# Minibinder mutations against ribosomal protein uS9

The target was small ribosomal subunit protein uS9 from Chlorobium phaeovibrioides.

Target sequence: MKEVIDTVGRRKTSVARVFMTPGKGRVIINKLPAEEYFKDEVKCRVALRPLVLAEKTEDFDIKVNVHGGGISGQSGAVSLAIARALAETDDSVRAVFKPERLLTRDPRMVERKKFGRKKARKSFQFSKR

Starting minibinder: QKHLSKAERKRELRRKLATAEELIRDFEEDLAEGDGGEAGEHDRSEIAYLKRMRARLKAALAQ

Here is the predicted structure of the unmutated complex.
């Protein structure tokens, strides 16, 4: 079964949504090849860095919709979305991404429950049904 | 095979260097705003990568 992996990366006001399928390494950003969208090798390298680190540059076809912010924020948002997509296909890539700090969230419990522990506890116990 | 004049190669290297420095500034500003609390690790990784690229570009221009 061929499934599309759908992830989101956010960086400040930039939001990138990635749709990844098995393929031959085609990357399309906002209807343009990635190289045409960024028009700069450096910016493109930042956006696609997770693919290079995982050594999967030719394993998938990737479509990205990105909006908001400037080009640097968008490059970061795309990178985060791609890293999350790769981690969904293969848990072992998380070991590659952790040392490089490419995953977006530190799953600390306090940070996740920023709106208050008691409210979060009430929400957990209450929202069961 | 590309045949770039020495002057053309230096212009290309300077353009790449300017872009790397622009991106470093953008990521450092994001990190300093505190908005990069949990995303700060990603900002630090991108900054480190870009600083290595900046160093290579500066060395190439110095020749």
């Amino acid at each position: 079964m061929k499934e599309v992996i759908d992830t989101v990366g956010r960086r400040k006001t930039s939001v990138a949504r990635v749709f990844m399928t098995p393929g031959k390494g085609r990357v399309i950003i906002n209807k343009l090849p990635a190289e045409e969208y960024f028009k700069d090798e450096v910016k493109c390298r930042v956006a696609l860095r997770p693919l290079v680190l995982a050594e999967k540059t030719e394993d998938f076809d990737i479509k990205v919709n990105v909006h908001g912010g400037g080009i640097s924020g968008q490059s970061g948002a795309v990178s985060l979305a791609i890293a999350r997509a790769l981690a969904e296909t293969d848990d072992s890539v998380r070991a590659v991404f952790k040392p490089e700090r490419l995953l977006t969230r530190d799953p600390r419990m306090v940070e996740r429950k920023k709106f208050g522990r008691k409210k979060a506890r009430k929400s957990f116990q209450f929202s069961k049904r | 095979q590309k045949h770039l004049s020495k002057a053309e190669r230096k212009r290309e290297l300077r353009r790449k260097l300017a872009t790397a420095e622009e991106l470093i500034r953008d990521f450092e500003e994001d990190l300093a705003e505190g908005d990069g609390g949990e995303a700060g690790e990603h900002d630090r990784s991108e900054i480190a990568y870009l600083k290595r690229m900046r160093a290579r570009l500066k060395a190439a221009l110095a020749q």

Nothing here was measured experimentally; all structures and binding effects are computational predictions.

## Side chains along the two binder helices

Round 1 made the mutation M53L in the binder's second helix. The starting sequence, which served as the working design, could not be placed reliably on the target, so Met53 had no known partners. In the predictions, M53L appeared to have no real effect on binding. The placement stayed uncertain, and methionine was retained.

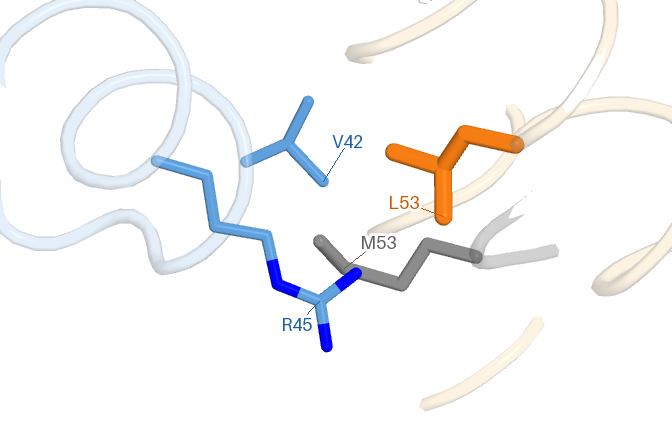
M53L near target Val42 and Arg45, with the old side chain in gray, the new one in orange and target residues in blue. Dashes in these pictures mark polar contacts in a single prediction; only those that persist from model to model count as bonds in the text.

Round 2 tried L50Y, replacing a second-helix leucine of unknown contacts with a larger, hydroxyl-bearing ring. The predicted effect on binding was unfavorable. No dependable complex emerged to explain the loss, and Leu50 stayed.

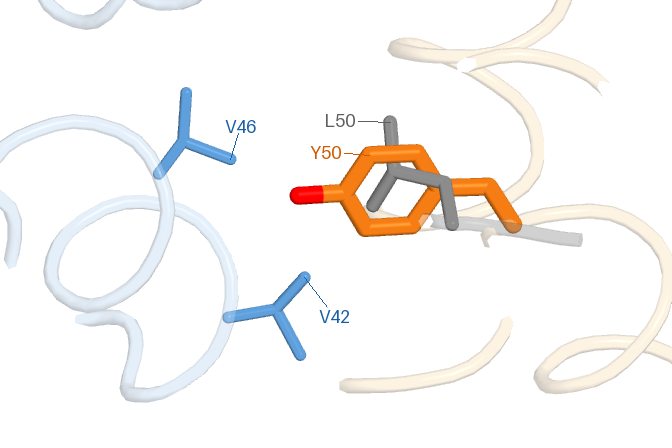
L50Y beside target Val42 and Val46.

Round 3 combined T19L/L23H in the first helix, making one position more hydrophobic and the other more polar. Neither Thr19 nor Leu23 had established partners. Predicted affinity turned out lower, and the pair was dropped. The binder remained unplaced, and the loss could not be assigned to either mutation.

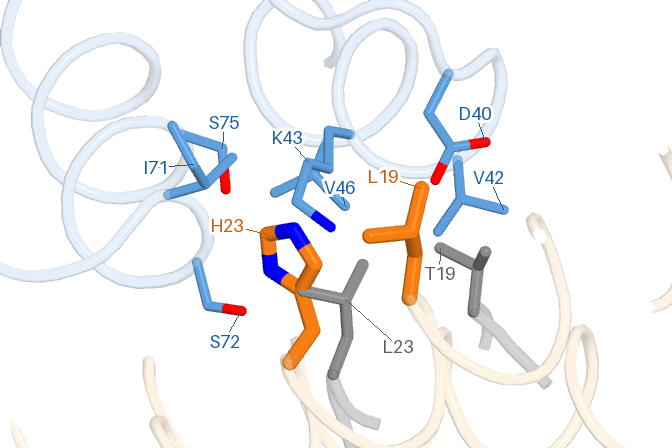
T19L/L23H with target Asp40, Val42, Lys43, Val46, Ile71, Ser72 and Ser75.

Round 4 changed Thr19 alone, its contacts still unknown, to a long, positively charged lysine. T19K yielded a looser binder in the modelling and was discarded. Either length or charge might have been responsible, but there was no trustworthy interface to inspect.

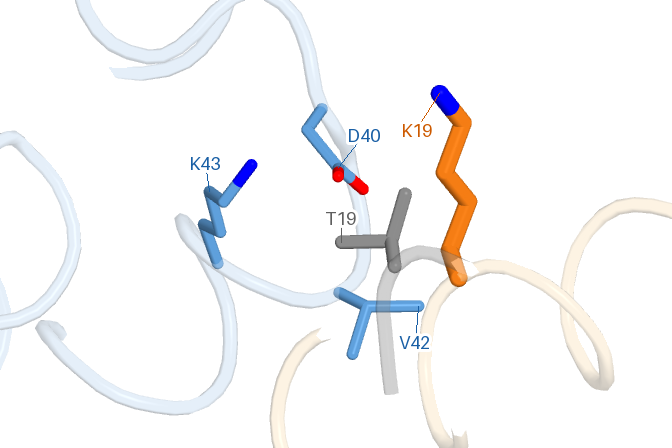
T19K beside target Asp40, Val42 and Lys43.

Round 5 introduced E22D, shortening an acidic first-helix side chain with no assigned partner. The variant was predicted to preserve affinity. Pulling the charge closer to the backbone did not settle the binder's position, and Glu22 remained.

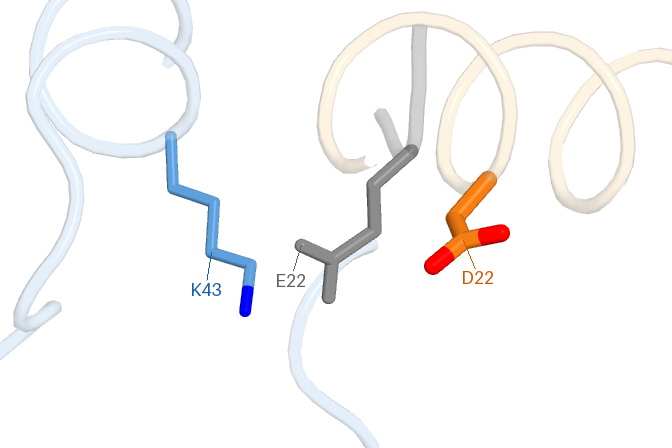
E22D next to target Lys43.

Round 6 tested S45T in the second helix, adding a methyl group to a serine whose contacts were undetermined. The mutation appeared to leave computed binding about where it was. It kept the hydroxyl, produced no clear binding arrangement and was not carried forward.

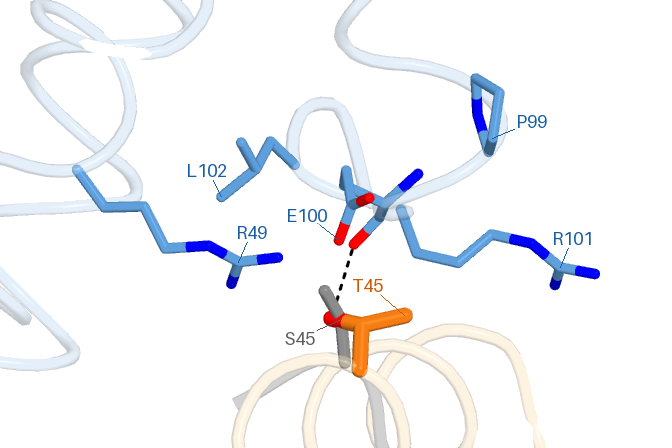
S45T with target Arg49, Pro99, Glu100, Arg101 and Leu102.

Round 7 lengthened Asp26, a first-helix residue without known partners, through D26E. The prediction for binding was essentially no effect. The extra reach revealed no reliable contact, so the working design kept aspartate.

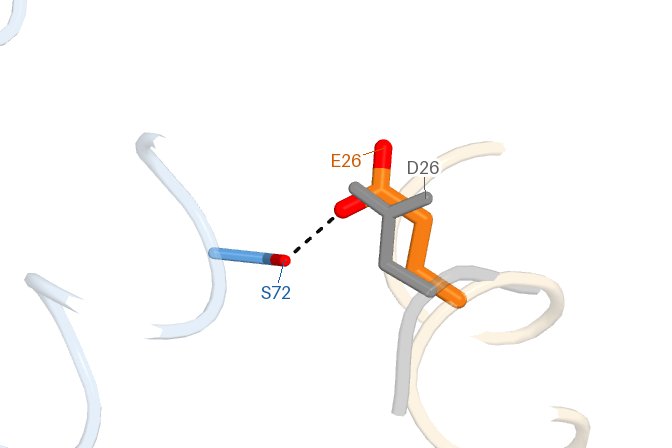
D26E next to target Ser72.

Round 8 returned to Leu50, still of unknown contacts, with L50F. Computed affinity came out lower, and the mutation was rejected. The complex was again unresolved, but since phenylalanine and tyrosine both did worse, the bulk or flat shape of the ring was a likelier problem than tyrosine's hydroxyl.

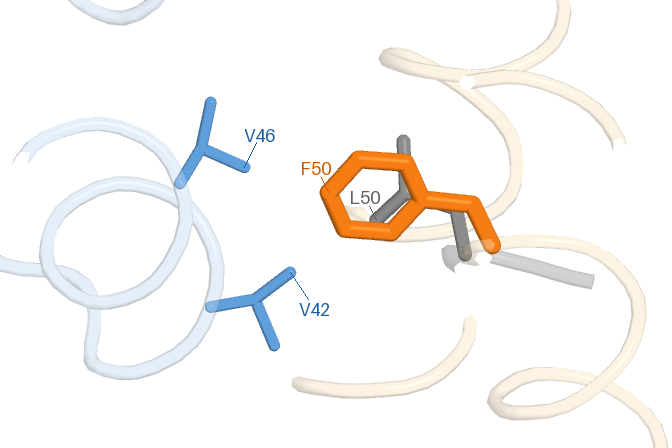
L50F beside target Val42 and Val46.

Round 9 put an aromatic ring in place of the flexible Met53, whose partners remained undefined. M53F gave a binder predicted to be roughly equivalent to the working design, and was set aside. With no firm placement, methionine, leucine and phenylalanine were hard to tell apart here.

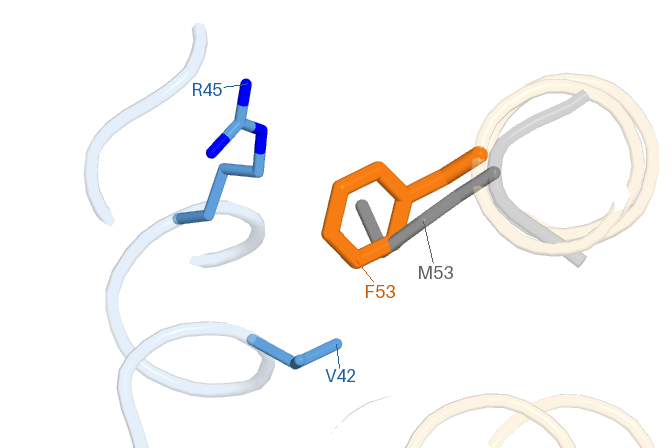
M53F near target Val42 and Arg45.

Round 10 made Y49K, trading a second-helix ring with no established contacts for a positive charge. The variant was predicted to lower affinity, and Tyr49 stayed. Losing a broad aromatic surface or adding charge against a basic target might have hurt, though the uncertain complex could confirm neither.

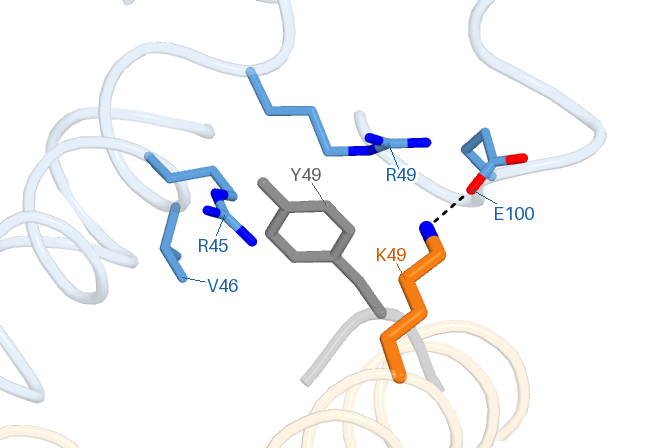
Y49K with target Arg45, Val46, Arg49 and Glu100.

Round 11 added a hydroxyl to Phe27, in the first helix and likewise without known partners. F27Y appeared to make little difference to modelled binding. The binder still had no convincing position on the target, and phenylalanine was retained.

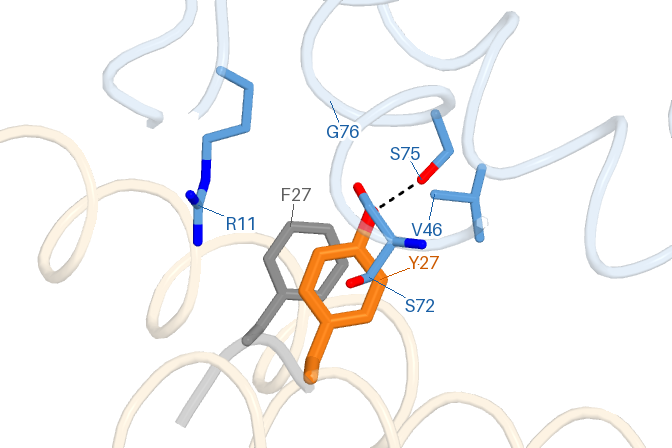
F27Y with target Arg11, Val46, Ser72, Ser75 and Gly76.

Round 12 paired H42I/S45D, placing a hydrophobic residue and an acid in the second helix where the original contacts were unknown. Their joint predicted effect was about neutral, and neither was kept. No interface could be read, and two harmless changes could not be distinguished from two that cancelled.

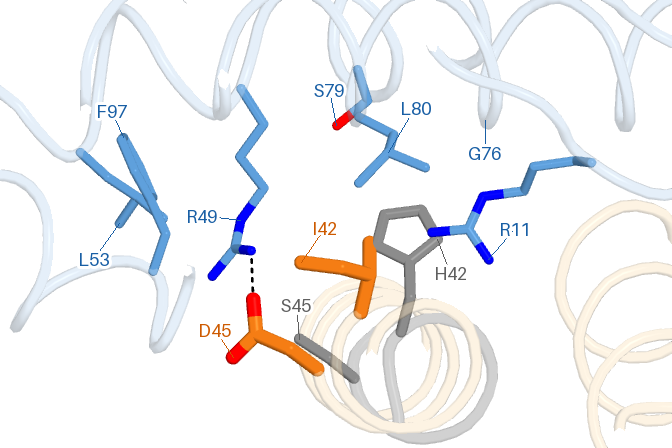
H42I/S45D with target Arg11, Arg49, Leu53, Gly76, Ser79, Leu80 and Phe97.

## Position 19 on the first helix

Round 13 replaced Thr19, still without defined neighbors, with arginine. Predicted affinity following T19R was lower, and the mutation was dropped. The placement remained doubtful, but the result echoed lysine, the other long, positive side chain tried here.

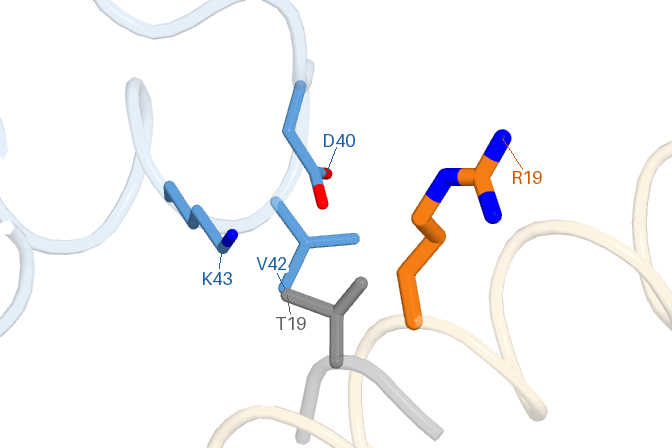
T19R beside target Asp40, Val42 and Lys43.

Round 14 tried a large, uncharged ring at the same unplaced threonine. T19Y yielded a binder predicted to be looser, and was also discarded. No reliable contacts appeared, but positive charge alone could no longer account for the losses at this position, which made size a plausible common cause.

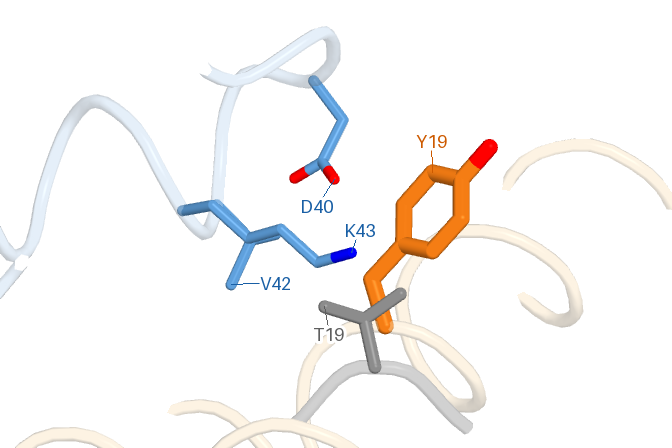
T19Y beside target Asp40, Val42 and Lys43.

Round 15 removed the methyl group from Thr19, whose partners were still unknown, through T19S. The variant was predicted to enhance affinity and became the working design. For the first time the binder had a well-defined place on the target: Ser19 hydrogen-bonded to target Asp40 and Lys43 and rested against Val42.

The likely explanation was a close approach with room for a hydroxyl but little else. That would fit the losses with lysine, arginine and tyrosine, as well as the leucine-containing pair, and would make even threonine's branch an obstacle. Serine also generally sits in a helix more easily than threonine.

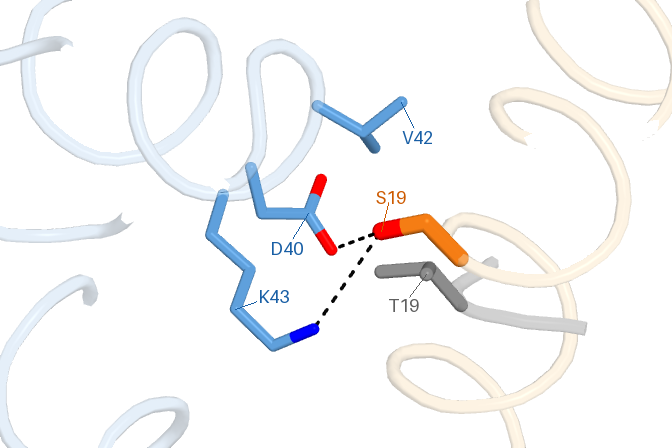
T19S beside target Asp40, Val42 and Lys43.

## The connecting loop and the first-helix face

Round 16 made D35E in the loop between the binder's helices, where Asp35 had no persistent contact with the target. The mutation appeared to have no effect on predicted binding and was not kept. Glu35 found no lasting partner either, probably because this position lay too far away for one extra methylene to matter.

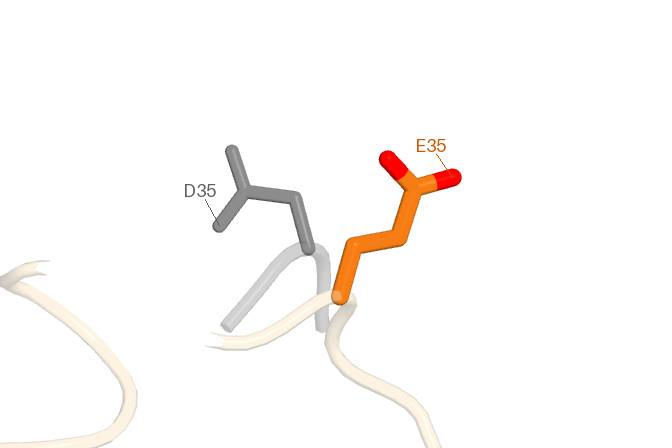
D35E, with no target residue close enough to be drawn.

Round 17 tested L23M in the first helix, where Leu23 lay against target Val42, Lys43 and Ser72. The computed effect on binding was roughly nil. Met23 kept those neighbors and also reached target Val46, while binder Phe27 picked up Ser72. Elsewhere, binder Ser45 lost its packing against target Glu100, and binder Met53 its contact with Arg45. The gains and losses may have offset each other, and Leu23 stayed.

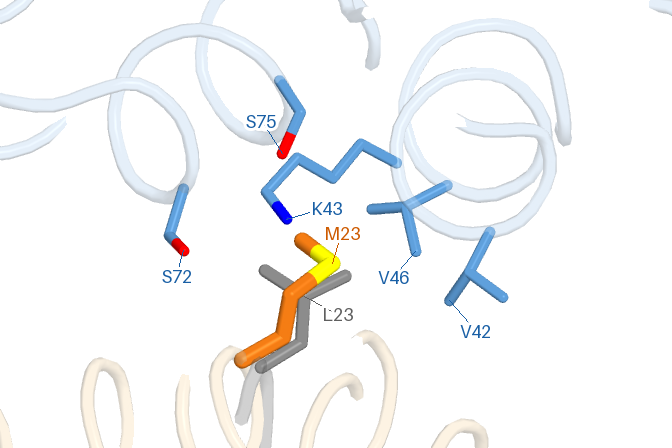
L23M with target Val42, Lys43, Val46, Ser72 and Ser75.

## The second-helix face

Round 18 introduced E46N, replacing a glutamate that formed a salt bridge with target Arg49 by a shorter, neutral amide. Predicted affinity turned out much higher, and the mutation joined T19S in the working design. Asn46 hydrogen-bonded to target Arg49 and Ser79 and nestled against target Val46.

The interface shifted elsewhere too. Binder Phe27 gained contact with target Val46 and Gly76, and binder Glu33 formed a salt bridge with Lys12. Binder Glu41 stopped packing against target Arg101, and binder Ser45 lost its hydrogen bond and packing with the Glu100 residue. A compact amide probably suited this partly hydrophobic spot because it could keep a polar link to Arg49 without burying a negative charge, perhaps also letting the helices seat more snugly.

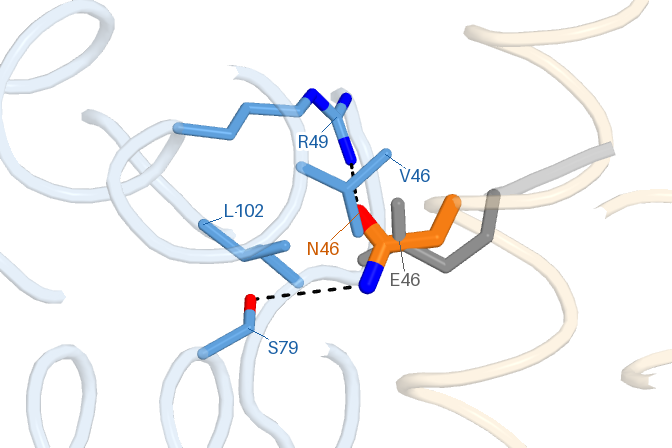
E46N with target Val46, Arg49, Ser79 and Leu102.

Round 19 combined E41D/D43E, shortening one second-helix acid and lengthening another. Binder Glu41 had formed a salt bridge with target Arg101, while binder Asp43 had both touched and paired with Arg11. The two mutations yielded a tighter binder in the predictions and were kept.

Asp41 preserved the Arg101 salt bridge and added a hydrogen bond and close contact with target Thr104. Glu43 engaged Arg11 as aspartate had, and binder Ala39 now also touched that arginine. The new lengths may have fitted the local geometry better at the same net charge, but neither mutation was tried alone, so the credit belonged to the pair.

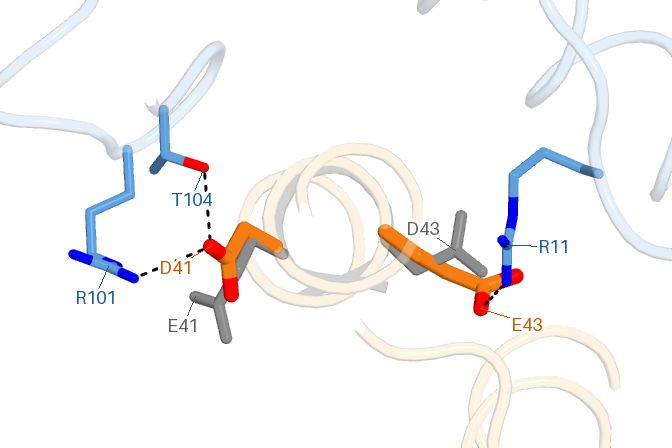
E41D/D43E with target Arg11, Arg101 and Thr104.

## The assembled interface

The best design overall carried T19S/E41D/D43E/E46N. It was predicted to bind far better than the starting sequence, with a confidently modelled interface.

Final minibinder: QKHLSKAERKRELRRKLASAEELIRDFEEDLAEGDGGEAGDHERSNIAYLKRMRARLKAALAQ

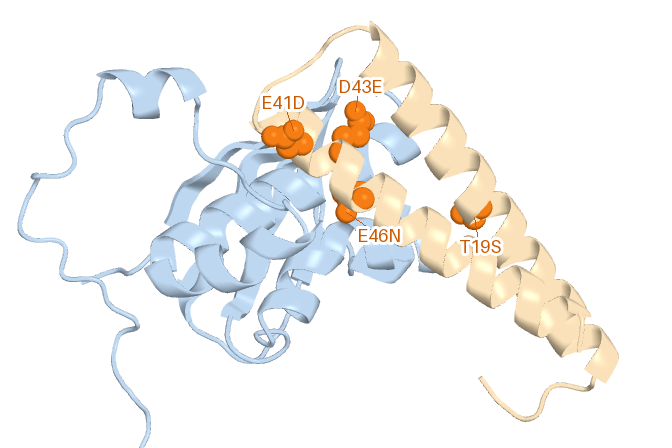
The whole final complex, with the target in pale blue, the binder in pale orange and side chains that differ from the start as orange spheres.

The predictions favored a hydrophobic face over target Val42 and Val46. Binder Leu23 and Met53 covered Val42, while Phe27, Tyr49 and Leu50 gathered around Val46. In the runs before the binder could be placed, rings at position 50 and lysine at 49 were unfavorable; in hindsight, that lysine would probably have faced the like charge of target Arg49.

Beside this patch, the models preferred small polar side chains. Ser19 lay against target Val42 and kept its hydrogen bond to Asp40, whereas every larger residue tried there did worse. Neutral Asn46, linking target Arg49 and Ser79, brought the largest predicted gain despite giving up a salt bridge. Binder His42 and Ser45 added hydrogen bonds to the target backbone, at Leu80 and Leu102 for the histidine and Glu100 for the serine, though changes at these positions made little difference while the complex was unresolved.

Around the edges, the modelled interface relied on complementary charges. Binder Asp30 and Glu43 met target Arg11, Glu38 met Arg84, Asp41 met Arg101, and Glu22 met Lys43. Binder Lys16 and Arg52 paired with target Glu41 and Glu100, respectively. Some like charges remained close, with binder Glu12 near target Glu41, Glu22 near Asp40 and Arg52 near Arg49, and no round tested removing those charges.

Overall, the predictions favored serine at binder position 19, asparagine at 46, hydrophobic cover for the two target valines, and acids of suitable length facing the outer arginines. They argued against bulk at 19, aromatic rings at 50, lysine at 49 and glutamate at 46.